# Fitting a nanobody to archaeal Gar1

How does a binder grip a surface that mixes positive charge, exposed backbone and small hydrophobic patches? Charges invite salt bridges, backbone needs precisely placed hydrogen-bond partners, and hydrocarbon needs a matching shape. Our target, the archaeal H/ACA RNA-protein complex protein Gar1, presents all three across strands, loops and a short helix.

Target sequence: MIFGEKLRLLGRVKNVSHEGKLIVKADFAPAENALVVDGRKRKIGKVIKIFGPVRAPYVAIRPMRGQRALTIIGQELYIPPEGEHGKAKRRDGADRKMSRMQ

Starting nanobody: QVQLQESGGGLVQAGGSLRLSCAASGTIHDDDQFGWYRQAPGKERELVAGIARGTDTNYADSVKGRFTISRDNAKNTVYLQMNSLKPEDTAVYYCAVLKPPDDDDDDYKFYWGQGTQVTVSS

Predicted starting complex, target first:
């Protein structure tokens, strides 16, 4: 995994949903499946859903294995540069086409 | 696969205390996390307190300094000591266990109790 020199603050963990996802009210919309890290670049989870206003989205994050999700509410989370909008994955149809090519 | 049974809810005057208990049965591991959630009418269910392995705890801002979560691993029981109760603490309180992903799945899984009503009168 490669982190750029500068992490972009995503926001603070507001809650853990009843489905076990970290909910962050963010200042920007990160890429889907973007890696989410803490301030020490430790892996926290991956973005799985973005919803709400474009400039202040809610971001749902699937915690990584071993993450203590219930105890990190209030913690600041960050997106490495490649996760801001540089993800190469296309629109929702790409996964179906990839399965046929594989 | 996991059963959770809450107890200790009831009616209490503002300023009073209650202690909720959550007995867990079935398959429980040291890496399972426990939480207390609450839901007031017309509101979303929210995390009140969580506890991971050891003494790793977290609390909603609205209950910090008043509520204490603890865990007795020998009895597979989680407690929520609620002091200085306020009318806005009135809700159904749910015990939950959050199980980490297994080898076949990347998702954490919740198992929930039936809930216990806490009512704080003024």
């Amino acid at each position: 995994m490669i982190f750029g020199e500068k992490l972009r603050l995503l926001g603070r963990v507001k809650n853990v949903s009843h489905e076990g996802k970290l909910i962050v009210k963010a200042d920007f919309a990160p890429a889907e499946n973007a890696l989410v890290v803490d301030g020490r670049k430790r892996k926290i989870g991956k973005v799985i859903k973005i919803f709400g206003p474009v400039r202040a989205p809610y971001v749902a994050i699937r915690p990584m294995r071993g993450q203590r999700a219930l105890t990190i509410i209030g913690q600041e989370l960050y997106i490495p540069p490649e996760g801001e909008h540089g993800k190469a994955k296309r629109r929702d149809g790409a996964d179906r086409k990839m399965s046929r090519m594989q | 696969q996991v059963q959770l049974q809450e107890s200790g809810g009831g009616l209490v005057q503002a300023g009073g205390s209650l202690r909720l208990s959550c007995a867990a049965s079935g398959t429980i591991h040291d890496d399972d996390q426990f939480g207390w959630y609450r839901q007031a009418p017309g509101k979303e269910r929210e995390l009140v307190a969580g506890i991971a392995r050891g003494t790793d705890t977290n609390y909603a801002d609205s209950v910090k300094g008043r509520f204490t979560i603890s865990r007795d691993n020998a009895k597979n029981t989680v407690y929520l000591q609620m002091n200085s109760l306020k009318p806005e603490d009135t809700a159904v309180y749910y015990c939950a266990v959050l199980k980490p992903p297994d080898d076949d799945d990347d998702d954490y899984k919740f198992y929930w109790g039936q809930g216990t009503q806490v009512t704080v009168s003024s």

Numbering is sequential along each chain and follows no antibody scheme. All structures and binding changes here are computed, and none is confirmed by measurement. Each round alters the best design so far, called the template, and is compared with it. Changes are always made to the binder.

## Round 1: Q33→S

Think of Q33→S as a predicted downgrade to binding. In CDR1, Q33 hydrogen-bonds to the backbone of target Q67, A69 and L70 and lies against target R68 and L70. The serine variant cannot be placed reliably on Gar1. Serine is also polar, but it is probably too short to stand in for glutamine's amide.

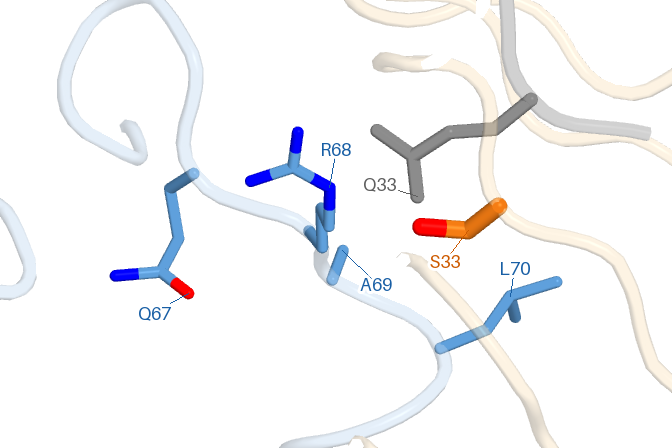
Q33→S beside target Q67, R68, A69 and L70, with the old side chain gray, the new one orange and target residues blue. These views use one predicted model apiece and draw its polar contacts as dashes; the text follows the consensus of the predictions, so the two can differ.

## Round 2: D56→R

On the matter of D56→R, predicted binding suffers. D56, in CDR2, forms a salt bridge with target R68 and rests against both R68 and T71. With arginine, the binding geometry becomes uncertain. The likely cause is that charge reversal turns an attraction into a repulsion.

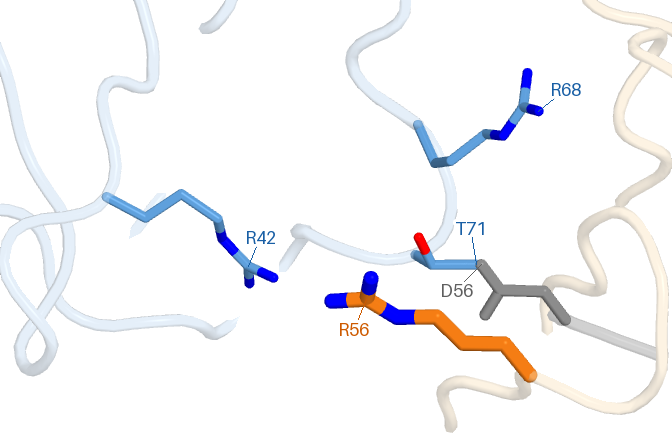
D56→R with target R42, R68 and T71.

## Round 3: G35→A and L98→I

If G35→A and L98→I are applied together, binding is expected to go down. G35 in CDR1 only grazes target L70, while L98 in CDR3 sits against it. No dependable arrangement emerges for the variant. An added methyl group or a relocated branch could disturb the fit around L70, but this pair cannot tell us which.

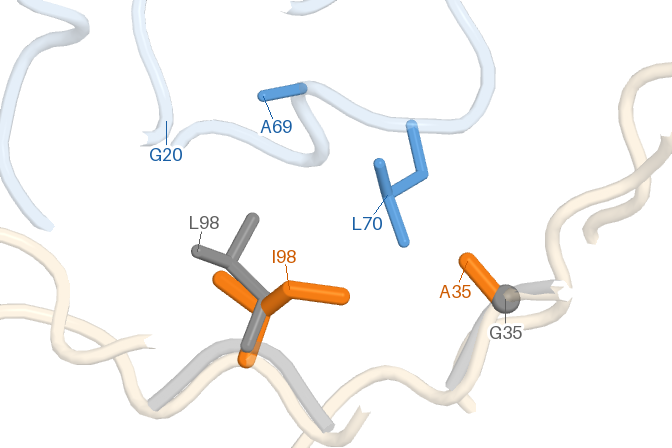
G35→A and L98→I laid onto the template's pose, near target G20, A69 and L70.

## Round 4: D30→R

D30→R leaves the nanobody about as good a binder in the model. Neither aspartate nor arginine at this CDR1 position keeps in contact with Gar1. A charge reversal presumably matters little without a partner nearby. The template stays as it is.

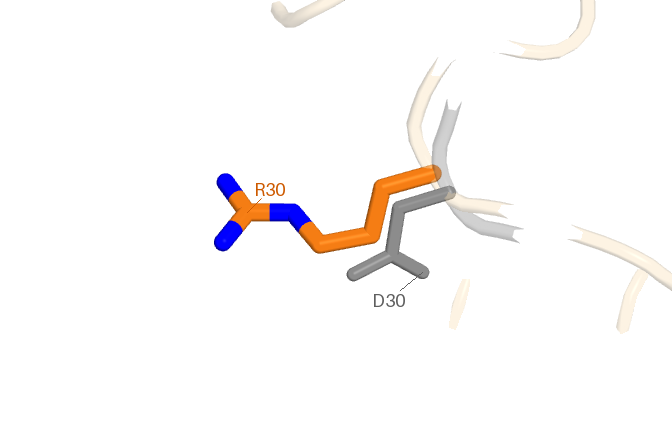
D30→R, with no target residue close enough to be drawn.

## Round 5: T57→I

Think of T57→I as roughly neutral for predicted binding. Threonine and isoleucine both just brush target T71 from CDR2, so the added hydrocarbon seems to find little to cover. Framework Y37 gains contact with target L70, but the change is not kept.

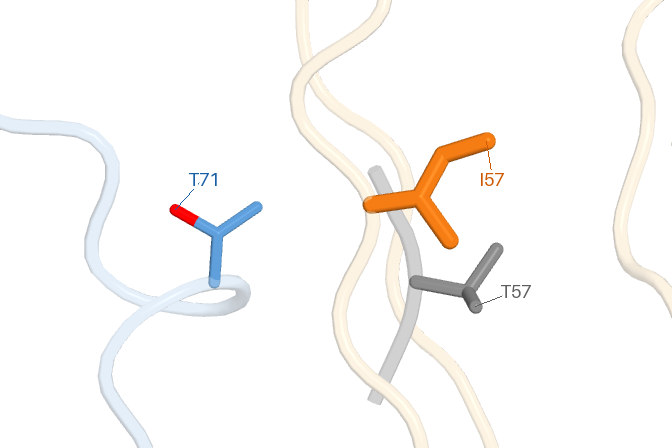
T57→I beside target T71.

## Round 6: I51→N

As for I51→N, computed binding is essentially unaffected. This CDR2 position only skims target T71, whether its side chain is nonpolar or polar. Binder R53 now lies near the like charge of target R68, at no evident net cost. The template keeps I51.

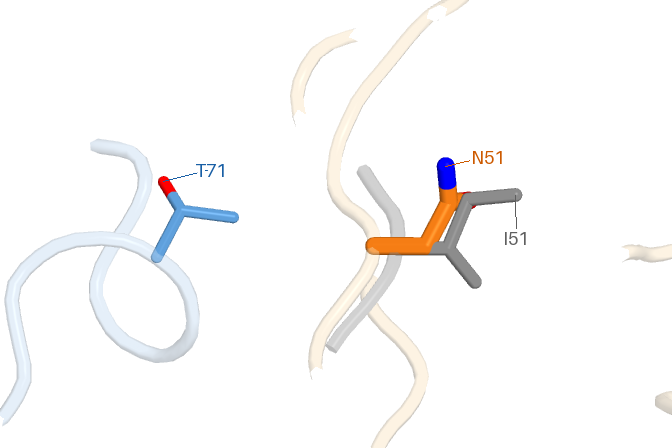
I51→N near target T71, with the old binder laid onto the new pose.

## Round 7: Y108→L

If Y108→L is applied, predicted binding goes down. Y108 in CDR3 lies against target P63 and hydrogen-bonds to the backbone of target M64, G66 and Q67. The leucine variant has no trustworthy placement. Leucine lacks both the flat ring and the hydroxyl, a combination that appears to suit a proline next to an exposed loop backbone.

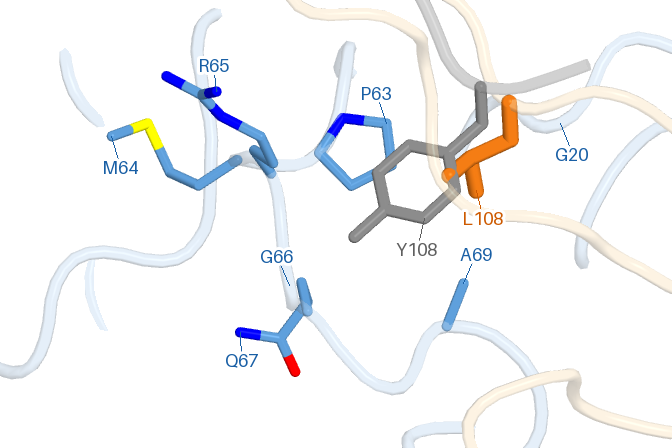
Y108→L with target G20, P63 through Q67, and A69.

## Round 8: D56→A and L98→R

Together, D56→A and L98→R leave the nanobody a weaker predicted binder. Alanine removes the acid that pairs with target R68, and arginine puts a charge where leucine meets the hydrophobic target L70. The model cannot settle on a complex. Either change could be responsible, or both.

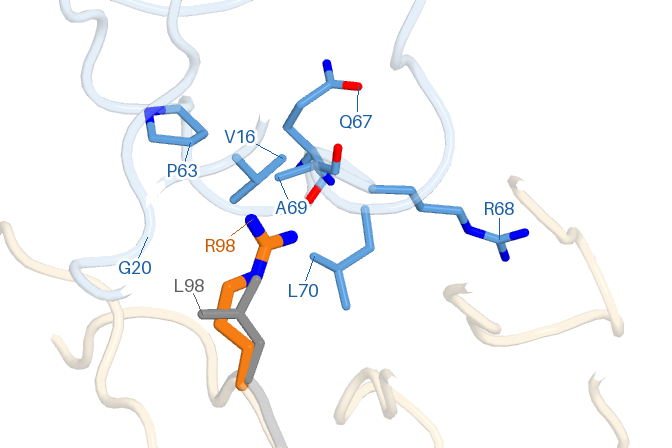
L98→R laid onto the template's pose, among target V16, G20, P63 and Q67 through L70.

## Round 9: R53→E

Think of R53→E as about neutral for binding in the model. R53 in CDR2 hardly reaches target R68, whereas glutamate forms a salt bridge with it. An exposed ion pair may barely repay the cost of displacing water, especially with binder D56 already serving that arginine. The template keeps R53.

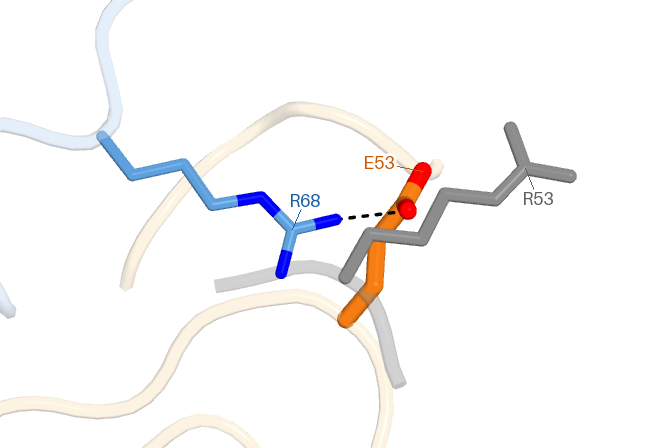
R53→E beside target R68.

## Round 10: Q33→T and F110→L

With Q33→T and F110→L together, predicted binding suffers. Threonine shortens the side chain that reaches the backbone around target L70. Leucine replaces a CDR3 ring that contacts target V16, S17, H18, G20 and L70. The variant's position on Gar1 is uncertain, and this round alone cannot divide the blame.

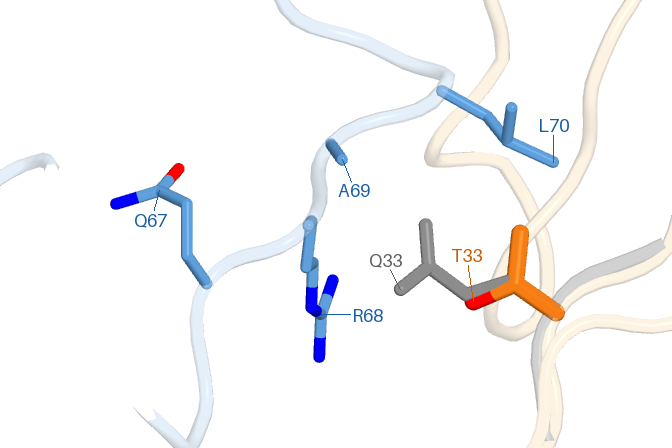
Q33→T laid onto the template's pose, beside target Q67 through L70.

## Round 11: F110→L

If F110→L is applied alone, binding is predicted to go up sharply. Of phenylalanine's broad contacts, leucine retains only target H18. Elsewhere, however, framework L47 gains a backbone hydrogen bond to target N15 and contact with target V16, and binder N58 gains a hydrogen bond to the backbone of target T71.

The smaller side chain may let the surrounding surface seat more closely. The result also points to Q33→T as the liability in round 10. F110→L enters the template.

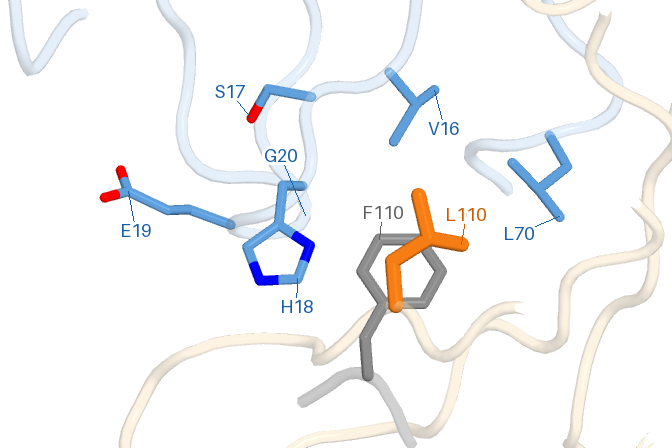
F110→L with target V16 through G20, and L70.

## Round 12: Q33→S

On the new template, Q33→S leaves the nanobody a much weaker predicted binder. Glutamine still bonds to the backbone of target Q67, A69 and L70, and with serine the placement again becomes unreliable. Together with rounds 1 and 10, this suggests that a short hydroxyl side chain cannot replace the amide's reach.

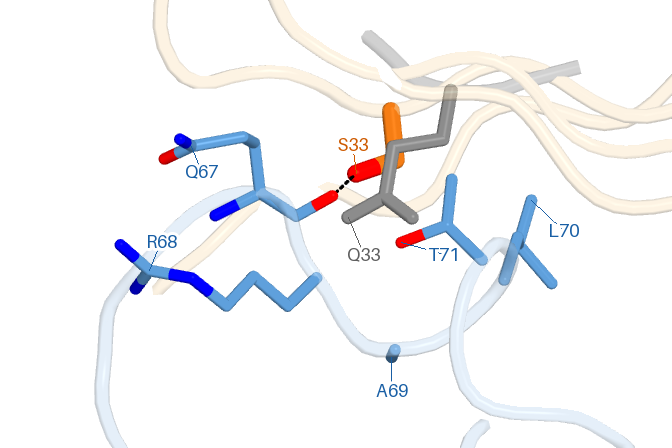
Q33→S beside target Q67 through T71.

## Round 13: D56→E and Y59→F

Think of D56→E with Y59→F as a predicted upgrade to binding. Both lie in CDR2. Aspartate forms a salt bridge with target R68 and contacts T71, while the longer glutamate lies against R68 without a clear bridge in this model. Position 59 just grazes target I73, with or without its hydroxyl.

These contacts do not explain the gain, and neither change can be credited alone. Both enter the template.

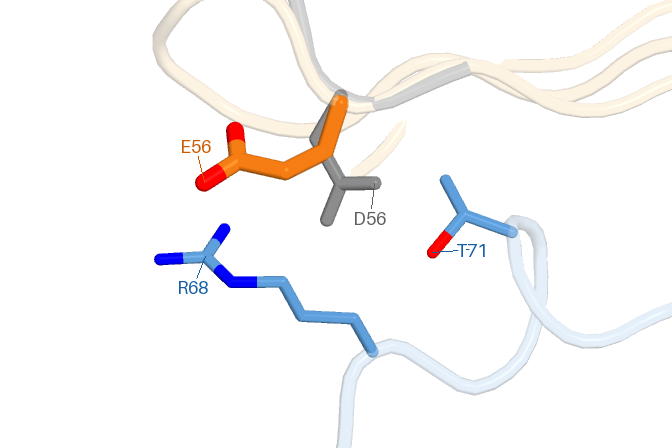
D56→E beside target R68 and T71.

## Round 14: L98→I

On the matter of L98→I alone, predicted binding suffers badly. Leucine rests against target L70, and the isoleucine variant yields no reliable complex. The two are isomers, so the problem is probably shape: isoleucine branches closer to the backbone. This change could account for round 3, although G35→A remains untested alone.

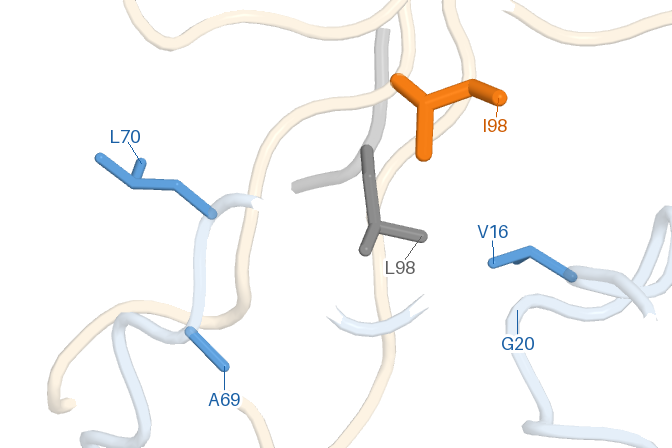
L98→I near target V16, G20, A69 and L70.

## Round 15: P101→Y and D103→E

If P101→Y and D103→E are applied, binding is expected to fall steeply. In CDR3, P101 lies against target R65 and hydrogen-bonds to it through the backbone, whereas tyrosine makes no lasting contact. Either acid at 103 only brushes R65.

Other links held by the template also vanish: the backbone hydrogen bonds from binder R45 to target N15 and from binder D105 to target R65, and the salt bridge from binder D61 to target R12. New contacts from binder Y37, P100 and L110, to target S17, R65 and E19 respectively, apparently do not compensate. Losing proline's rigidity may reshape the loop, though the two changes are not separated.

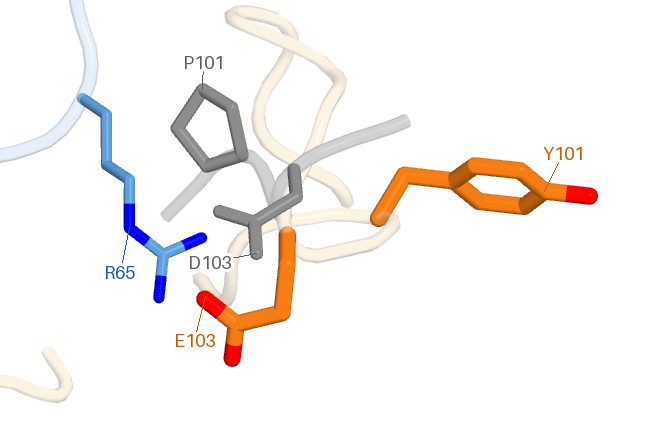
P101→Y and D103→E near target R65, with the old binder laid onto the new pose.

## Round 16: D107→S

D107→S leaves the nanobody a far weaker binder in the calculation. From CDR3, D107 forms salt bridges with target K21 and R62, and the serine variant has no credible placement. A neutral hydroxyl probably cannot replace a carboxylate shared between positive groups.

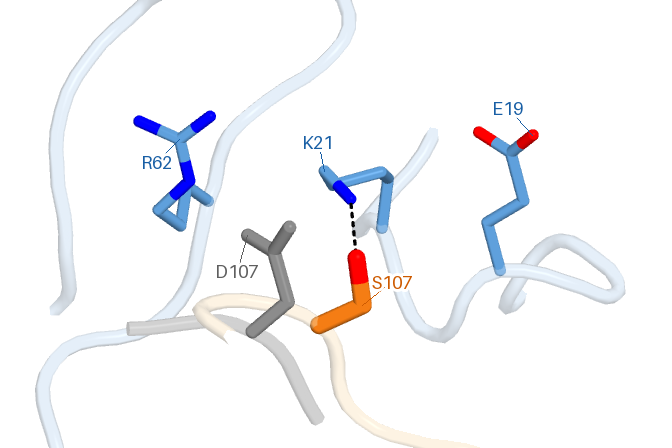
D107→S with target E19, K21 and R62.

## Round 17: L110→K

Think of L110→K as a large predicted downgrade to binding. Leucine sits against target H18, while lysine leaves the binding geometry unresolved. Its charge may be costly to shield from water here. Across phenylalanine, leucine and lysine, the position appears to prefer a nonpolar side chain of moderate size.

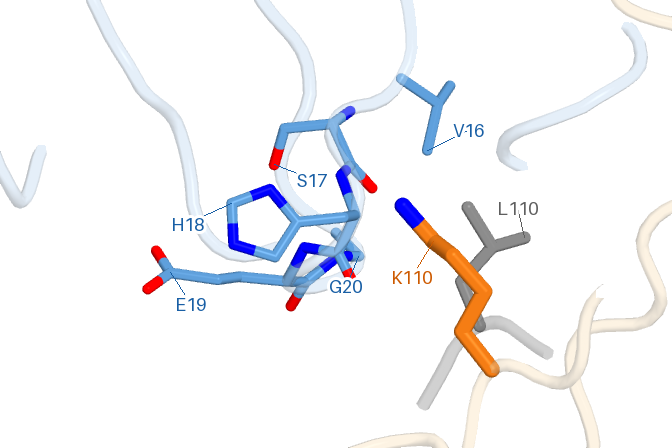
L110→K laid onto the template's pose, beside target V16 through G20.

## Round 18: N58→G

As for N58→G, predicted binding improves. In CDR2, N58 lies against target T71 and I73 and hydrogen-bonds to their backbone, while glycine scarcely reaches either. The lost contacts do not explain the gain, although glycine might relieve crowding or backbone strain. N58→G enters the template.

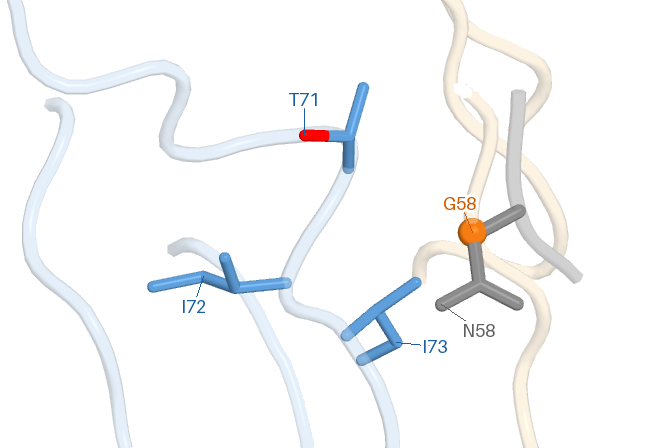
N58→G beside target T71, I72 and I73.

## The resulting design

The best design overall carries D56→E, N58→G, Y59→F and F110→L. It is predicted to bind far better than the starting nanobody, and its interface is modelled with confidence. In this complex, binder E56 does form a salt bridge with target R68.

Final sequence: QVQLQESGGGLVQAGGSLRLSCAASGTIHDDDQFGWYRQAPGKERELVAGIARGTETGFADSVKGRFTISRDNAKNTVYLQMNSLKPEDTAVYYCAVLKPPDDDDDDYKLYWGQGTQVTVSS

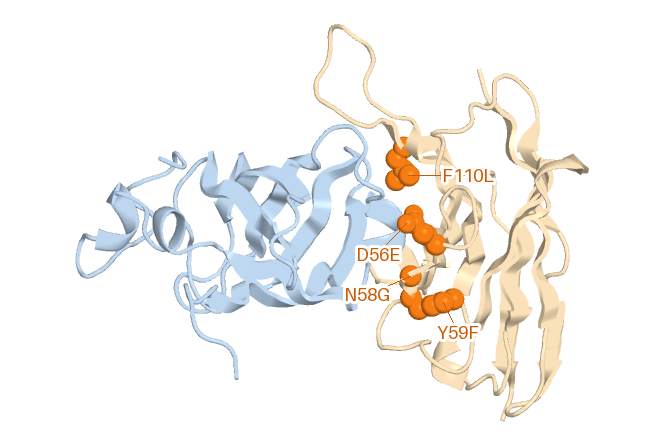
The whole final complex, with the target pale blue, the binder pale orange and side chains that differ from the start shown as orange spheres.

## What Gar1 wants from a binder

The predictions favor precise partners for the target stretch from P63 to L70. That means glutamine at binder position 33 to reach the backbone, tyrosine at 108 to cover P63 and bond to the loop, and leucine at 98 against L70. They also favor acids facing the target's positive charges: aspartate at 107 for K21 and R62, and an acid at 56 for R68. The proline-containing CDR3 segment around target R65 is best preserved.

Less bulk is favored in two places: leucine at binder position 110, beside target H18, and glycine at 58. Framework Y37, R45, L47, D61 and W112 complete the modelled interface along target R12 to H18, though none is varied here. The changes at binder positions 30, 51, 53 and 57 make little predicted difference.

The predictions argue against shortening binder Q33, putting leucine at 108 or isoleucine at 98, neutralizing D107, and placing positive charge at 56 or 110. An extra contact, even a salt bridge, is no guarantee of better predicted binding.